# Fitting a nanobody to a strand of a staphylococcal ASCH domain protein

How can a binder grip a surface where charged side chains, which prefer water, lie beside nonpolar ones, which prefer burial? That is the problem posed by this site on an ASCH domain-containing protein from Staphylococcus, made up of a strand and the nearby loops and helix.

Target sequence: MEHHMKLNNEPFQQIKNGTKTVEIRLHDEKRQQVRANDIIIFSHIEDKNKTIKVKVKETVEFPSFQALLKQYTNEEIGADKDTQLSQNLASLYNIYSQRDELDYGVLAINIRLIK

Starting nanobody: EVQLVESGGGLVQPGGSLRLSCAASGRTDGILYMAWYRQAPGKGRELVAGIGFNGITNYADSVKGRFTISRDNAKNTLYLQMNSLRPEDTAVYYCAAVIFRRSGGSLYDPDFYQYWGQGTLVTVSS

Predicted structure:
Amino acid sequence: MEHHMKLNNEPFQQIKNGTKTVEIRLHDEKRQQVRANDIIIFSHIEDKNKTIKVKVKETVEFPSFQALLKQYTNEEIGADKDTQLSQNLASLYNIYSQRDELDYGVLAINIRLIK
Amino acid sequence: EVQLVESGGGLVQPGGSLRLSCAASGRTDGILYMAWYRQAPGKGRELVAGIGFNGITNYADSVKGRFTISRDNAKNTLYLQMNSLRPEDTAVYYCAAVIFRRSGGSLYDPDFYQYWGQGTLVTVSS
């Protein structure tokens, strides 16, 4: 029911201020346990005392980041309004390997901030 | 958006073999899972076998060891090799696909799949 994950500063601030509503992850073994209505506690990767709490509205599994990116707006994923899909994809591949994408697939986690 | 067309059904004697094919066309570049379902007269649809985008397979207990599912991603074609066929395998066989999975979806739930073929009849009779 409760999950713990880490965020880099930018997505952390975006979720905290409510502008980012979709988190993108590999559908690895840890993320395969995430269900709708579960709680996620995000910790800031550089300051573990900084946390935010969100409720999972739903999860959506895709075979690739590209398939996922076609289903969400830049605003939902925390990208600038004018960012191209290819730029978003390149950014994700700086974080995740294409081998892991092929092995696990990817997960969109639709979230709502809990005060 | 995705069209599925099955082929390869027919009449076969018990102990025989058939190979079903399902050609996928249209927007196939995001198919998450594909599956074979079957429906015997007077019964609901039941999962026979499924295969994910990453090649992981799942089989109904009643066909395990006799049936083999495979997928050719280059040709966008799903196959079901059916060996050691029995009269109880008689059914209309359907190809199904889904491009994404919302939370709570199950491979065993026909409502999980977004796209369906029209089916191909397999009759196993002496």

Every structure and outcome here is computed rather than measured, by comparing predicted interfaces. Residues are numbered sequentially along each chain, without an antibody numbering scheme. Each trial alters the parent sequence, meaning the best binder design so far.

## Trial 1: Ser103 to Asp

Does Ser103 to Asp, in CDR3, push predicted affinity up or down?

Result: Neither, it seems. Serine packs against target Thr59 and hydrogen-bonds to its backbone. Aspartate keeps the backbone bonds and adds another hydrogen bond to Thr59, but rests against the similarly charged target Glu58. Gain and repulsion may cancel, and serine stays.

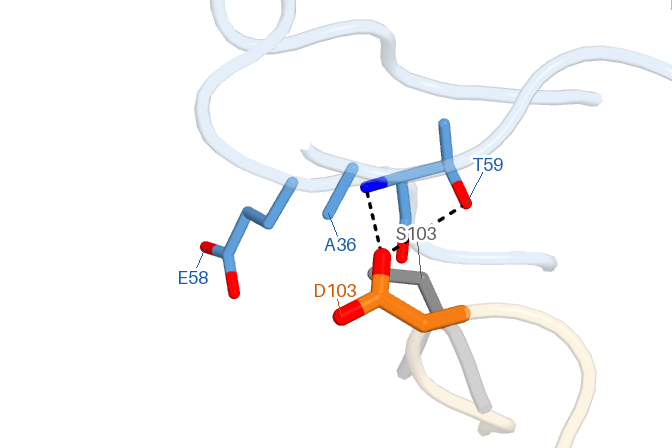
Ser103 to Asp, with the old side chain gray, the new one orange, and target Ala36, Glu58 and Thr59 blue. Here and below, any dashes link polar atoms that lie close in one sampled model; the discussion ignores those that don't recur across predictions.

## Trial 2: Asn54 to Leu

Is the Asn54 to Leu variant predicted to be a stronger or weaker binder than the parent sequence?

Result: A much weaker one. This CDR2 asparagine hydrogen-bonds to the backbone of target Asp103. Leucine is similar in size, but its side chain cannot form such a bond, which may explain the loss. The variant cannot be placed reliably on the target.

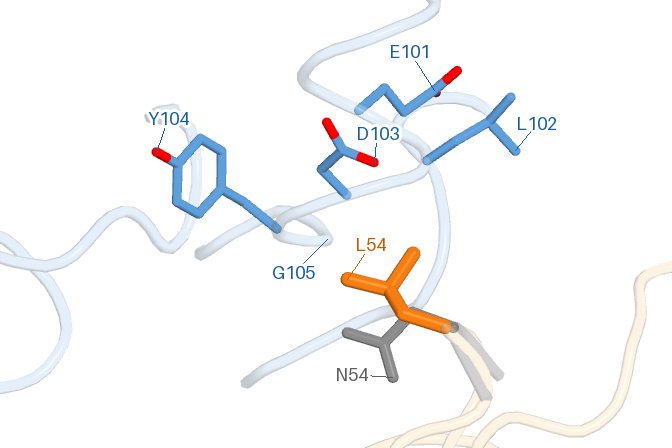
Asn54 to Leu, laid onto the parent's pose beside target Glu101 through Gly105.

## Trial 3: Leu32 to Ile

Is the Leu32 to Ile variant expected to bind more tightly?

Result: No; predicted binding is far weaker. In CDR1, leucine lies against target Glu61, Phe62 and Pro63, whereas isoleucine yields no dependable complex. Both are hydrophobic, so shape is the likely cause: isoleucine branches closer to the backbone.

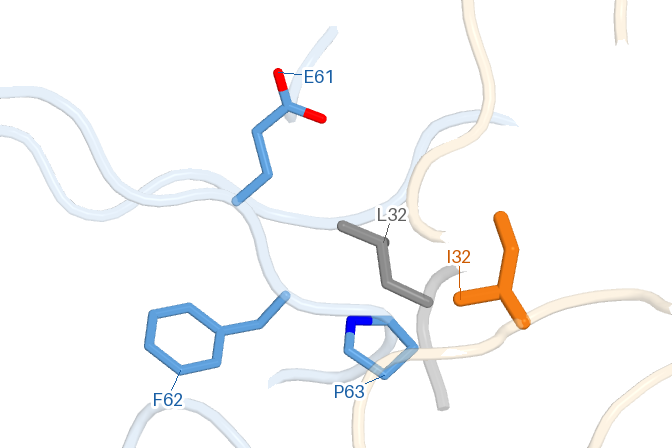
Leu32 to Ile, with target Glu61, Phe62 and Pro63.

## Trial 4: Ser103 to Glu

Would you expect Ser103 to Glu to raise or lower modelled affinity?

Result: Apparently neither. Glutamate keeps the backbone pairing with target Thr59 and reaches further, forming a salt bridge with target Arg35 and a hydrogen bond to the backbone of target Ala36. Binder Phe100 also meets target Gln71. These added contacts do not explain the flat outcome, and serine remains.

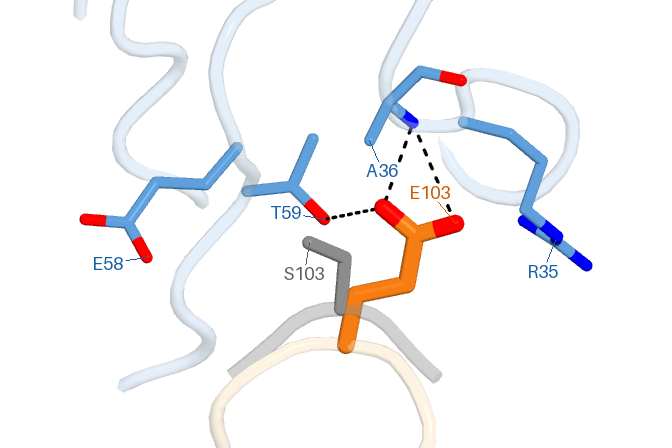
Ser103 to Glu, with target Arg35, Ala36, Glu58 and Thr59.

## Trial 5: Asp111 to Glu

Which better describes the Asp111 to Glu variant, a stronger predicted binder or a weaker one?

Result: Neither; it is about equivalent. This CDR3 position has no lasting contact with the target in either form, so lengthening the acid plausibly matters little. Aspartate is retained.

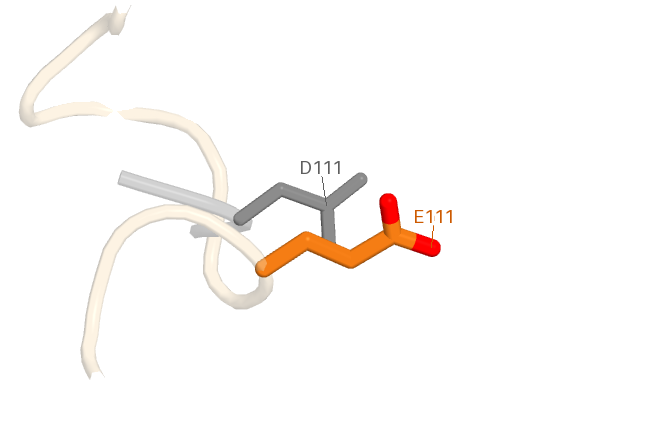
Asp111 to Glu, with no target residue near enough to draw.

## Trial 6: Phe100 to Glu

Does Phe100 to Glu tighten computed binding?

Result: No; it weakens it greatly. The CDR3 phenylalanine covers target Val60 and Phe62, and no convincing bound arrangement emerges with glutamate. A carboxylate probably suits this nonpolar patch poorly, since it would shed water without gaining a partner.

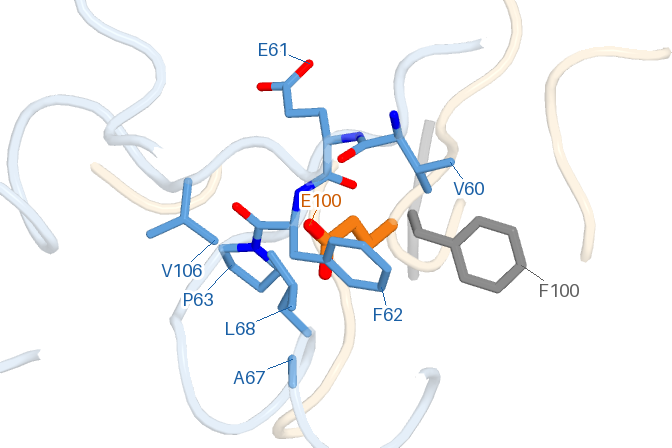
Phe100 to Glu, overlaid on the parent's pose near target Val60, Phe62 and their neighbours.

## Trial 7: Ser103 to His

Which way does Ser103 to His move predicted affinity?

Result: Down. Histidine makes a hydrogen bond to target Thr59, but serine's backbone pairing and packing with that residue disappear. The bulky ring may keep the binder's main chain from lying along the target strand.

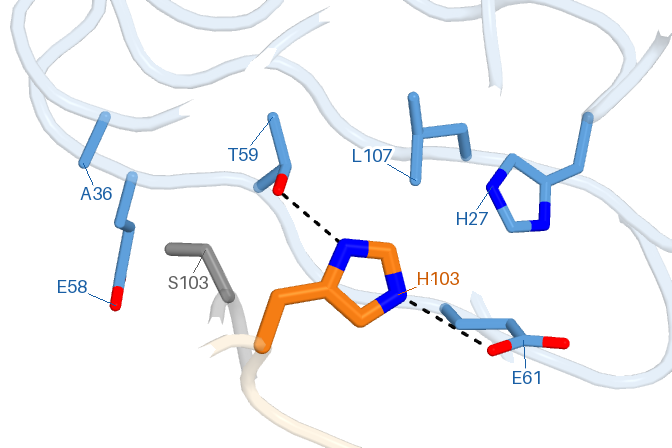
Ser103 to His, with target His27, Ala36, Glu58, Thr59, Glu61 and Leu107.

## Trial 8: Ser103 to Arg

Should Ser103 to Arg give a stronger or weaker binder in the prediction?

Result: A far weaker one. Serine's bonds to target Thr59 give way to an uncertain placement of the binder. Although target Glu58 offers an opposite charge, arginine may be too bulky here, or be repelled by target Arg35.

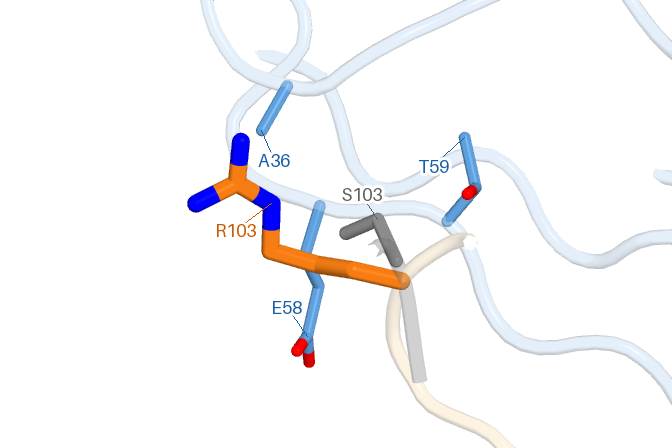
Ser103 to Arg, superimposed on the parent's pose beside target Ala36, Glu58 and Thr59.

## Trial 9: Asp111 to Glu and Phe112 to Tyr

Do Asp111 to Glu and Phe112 to Tyr together tighten modelled binding?

Result: No; it is weaker. Neither CDR3 position steadily touches the target before or after, so contacts offer no explanation. Glutamate alone was neutral, which suggests that the tyrosine hydroxyl or the combination is responsible.

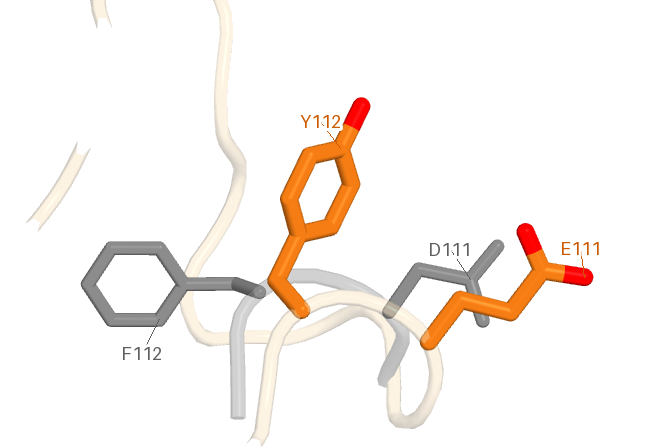
Asp111 to Glu and Phe112 to Tyr, with no target residue close enough to show.

## Trial 10: Ile31 to Leu and Ser103 to Tyr

Do Ile31 to Leu and Ser103 to Tyr push predicted affinity up or down?

Result: Down. In the parent sequence, CDR1 Ile31 grazes target Pro63 while Ser103 pairs with target Thr59. The variant's contacts are too uncertain to read. Tyrosine may share histidine's difficulty with bulk, but neither substitution is tested alone.

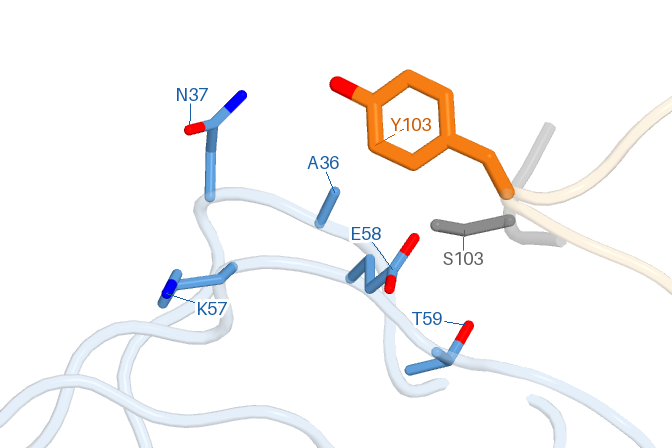
Ser103 to Tyr, with target Ala36, Asn37, Lys57, Glu58 and Thr59.

## Trial 11: Arg101 to Tyr

Is the Arg101 to Tyr variant modelled as a stronger binder or a weaker one?

Result: A much weaker one. This CDR3 arginine pairs backbone to backbone with target Glu61 and lies against it. With tyrosine, no trustworthy complex is found. Replacing a flexible cation with a rigid, neutral ring probably spoils the match to this acidic residue.

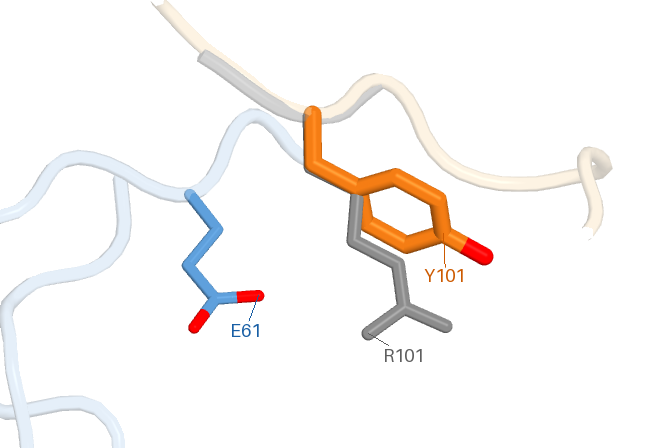
Arg101 to Tyr, with target Glu61.

## Trial 12: Leu32 to Phe

Is the Leu32 to Phe variant expected to bind more tightly than the parent sequence?

Result: Yes. Phenylalanine touches target Glu61, Phe62 and Pro63, just as leucine does, and binder Phe100 gains contact with target Gln71. Aromatic rings often pack well against proline and other rings, so a broad, flat face may fit better than either branched side chain. This variant becomes the parent sequence.

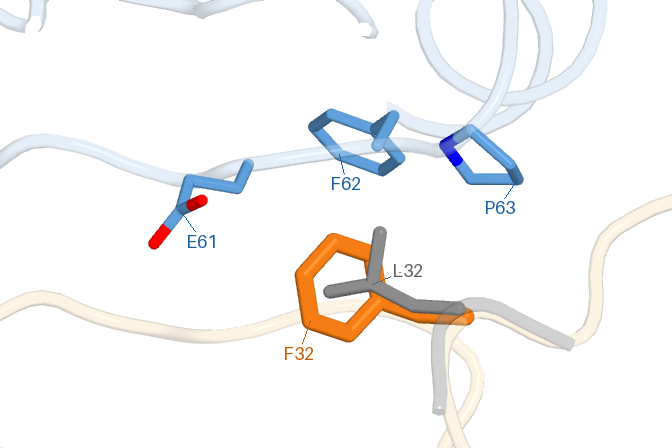
Leu32 to Phe, with target Glu61, Phe62 and Pro63.

## Trial 13: Ser103 to Asp

With binder Phe32 in place, does Ser103 to Asp raise or lower computed affinity?

Result: It raises it. Aspartate preserves serine's bonds to the backbone of target Thr59 and shifts its packing to target Glu58, despite their shared charge. Binder Phe100 loses its contact with target Gln71.

The same substitution was neutral in trial 1, so its value appears to depend on Phe32, though the contacts do not show why. Aspartate is carried forward.

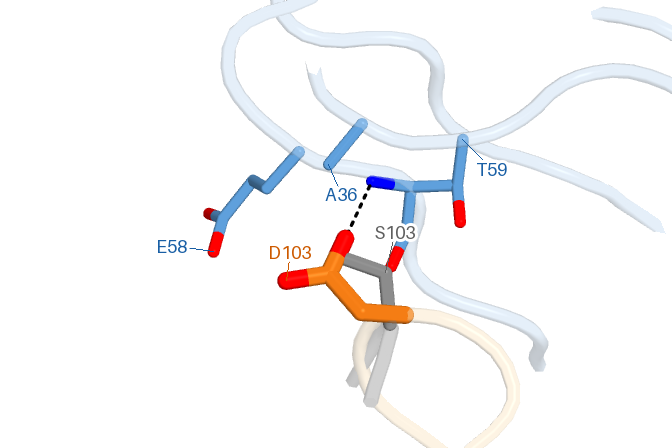
Ser103 to Asp, with target Ala36, Glu58 and Thr59.

## Trial 14: Gly30 to Ala and Ile99 to Thr

Do Gly30 to Ala and Ile99 to Thr make a stronger or weaker predicted binder?

Result: A stronger one. In CDR1, glycine brushes target Pro63 and Ala67, and alanine only Pro63. In CDR3, isoleucine lightly touches target Phe62, Pro63 and Gln71, and threonine exchanges Gln71 for Glu61.

Such faint contacts explain little. Alanine may stiffen its loop, and threonine may suit a partly exposed position, but neither can be credited separately. Both join the parent sequence.

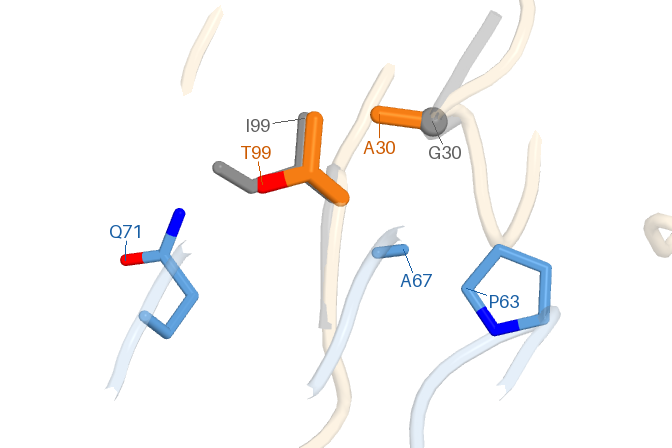
Gly30 to Ala and Ile99 to Thr, with target Pro63, Ala67 and Gln71.

## Trial 15: Asp103 to Ser

Does the binder substitution Asp103 to Ser tighten predicted binding?

Result: No; it weakens it. Serine keeps the backbone bonds to target Thr59 and packs there again, giving up target Glu58. Binder Arg27 also comes near the like-charged target Lys70, as in the starting design. Either change may contribute, and aspartate stays.

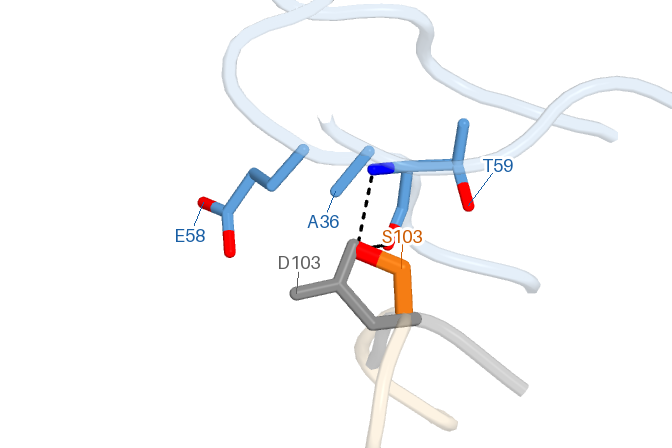
Binder Asp103 to Ser, with target Ala36, Glu58 and Thr59.

## Trial 16: Arg101 to Ser

In your view, does Arg101 to Ser send modelled affinity up or down?

Result: Sharply down. In this parent sequence, arginine forms a salt bridge with target Glu61 in addition to its packing and backbone pairing. Serine keeps only the pairing. Together with the tyrosine result, this suggests that arginine's charge and reach matter, and it is retained.

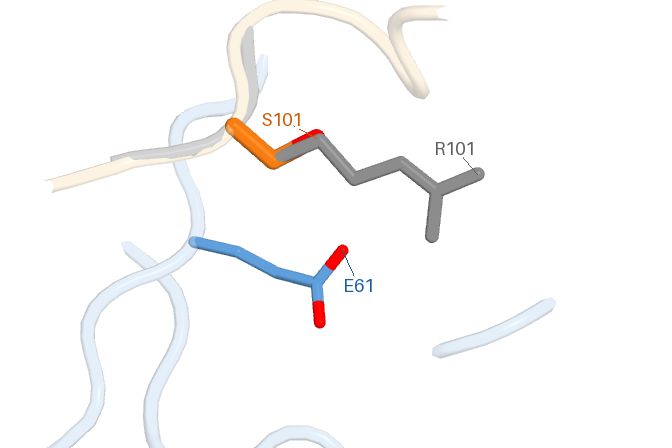
Arg101 to Ser, with target Glu61.

## What this target wants from a binder

The best design comes from trial 14 and carries Gly30 to Ala, Leu32 to Phe, Ile99 to Thr and Ser103 to Asp. It is predicted to bind far better than the starting nanobody, with a confidently modelled interface.

Final sequence: EVQLVESGGGLVQPGGSLRLSCAASGRTDAIFYMAWYRQAPGKGRELVAGIGFNGITNYADSVKGRFTISRDNAKNTLYLQMNSLRPEDTAVYYCAAVTFRRDGGSLYDPDFYQYWGQGTLVTVSS

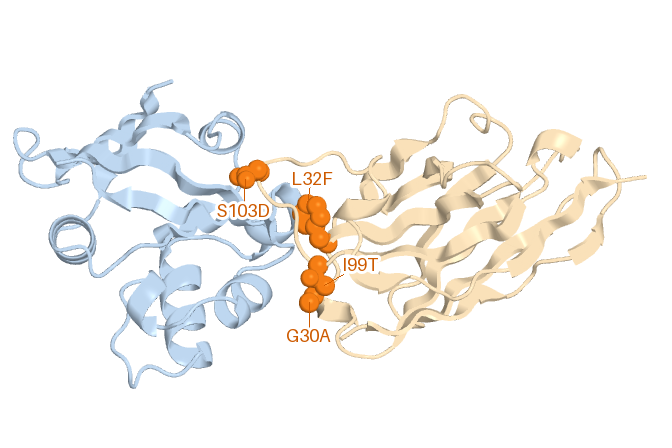
The whole final complex, with the target pale blue, the binder pale orange and side chains that differ from the start as orange spheres.

The predictions favor aromatic cover for the target's nonpolar surface. Binder Phe32 lies on target Glu61, Phe62 and Pro63, and binder Phe100 on target Val60 and Phe62. Binder Phe53, never varied, meets target Pro63, Tyr104 and Gly105.

They also favor a CDR3 that pairs its backbone with the target strand, at Glu61 through binder position 101 and at Thr59 through position 103. Binder Arg101 and the untested Arg102 form salt bridges with target Glu61 and Glu58, respectively. Position 103 needs a side chain that preserves the pairing, with aspartate preferred once Phe32 is present. At the fringe, binder Ala30 and Thr99 are favored as a pair.

In the binder, the predictions argue against isoleucine at 32, glutamate at 100, tyrosine or serine at 101, and histidine or arginine at 103. They also favor keeping asparagine over leucine at 54, although its starting hydrogen bond is not among the final design's main contacts.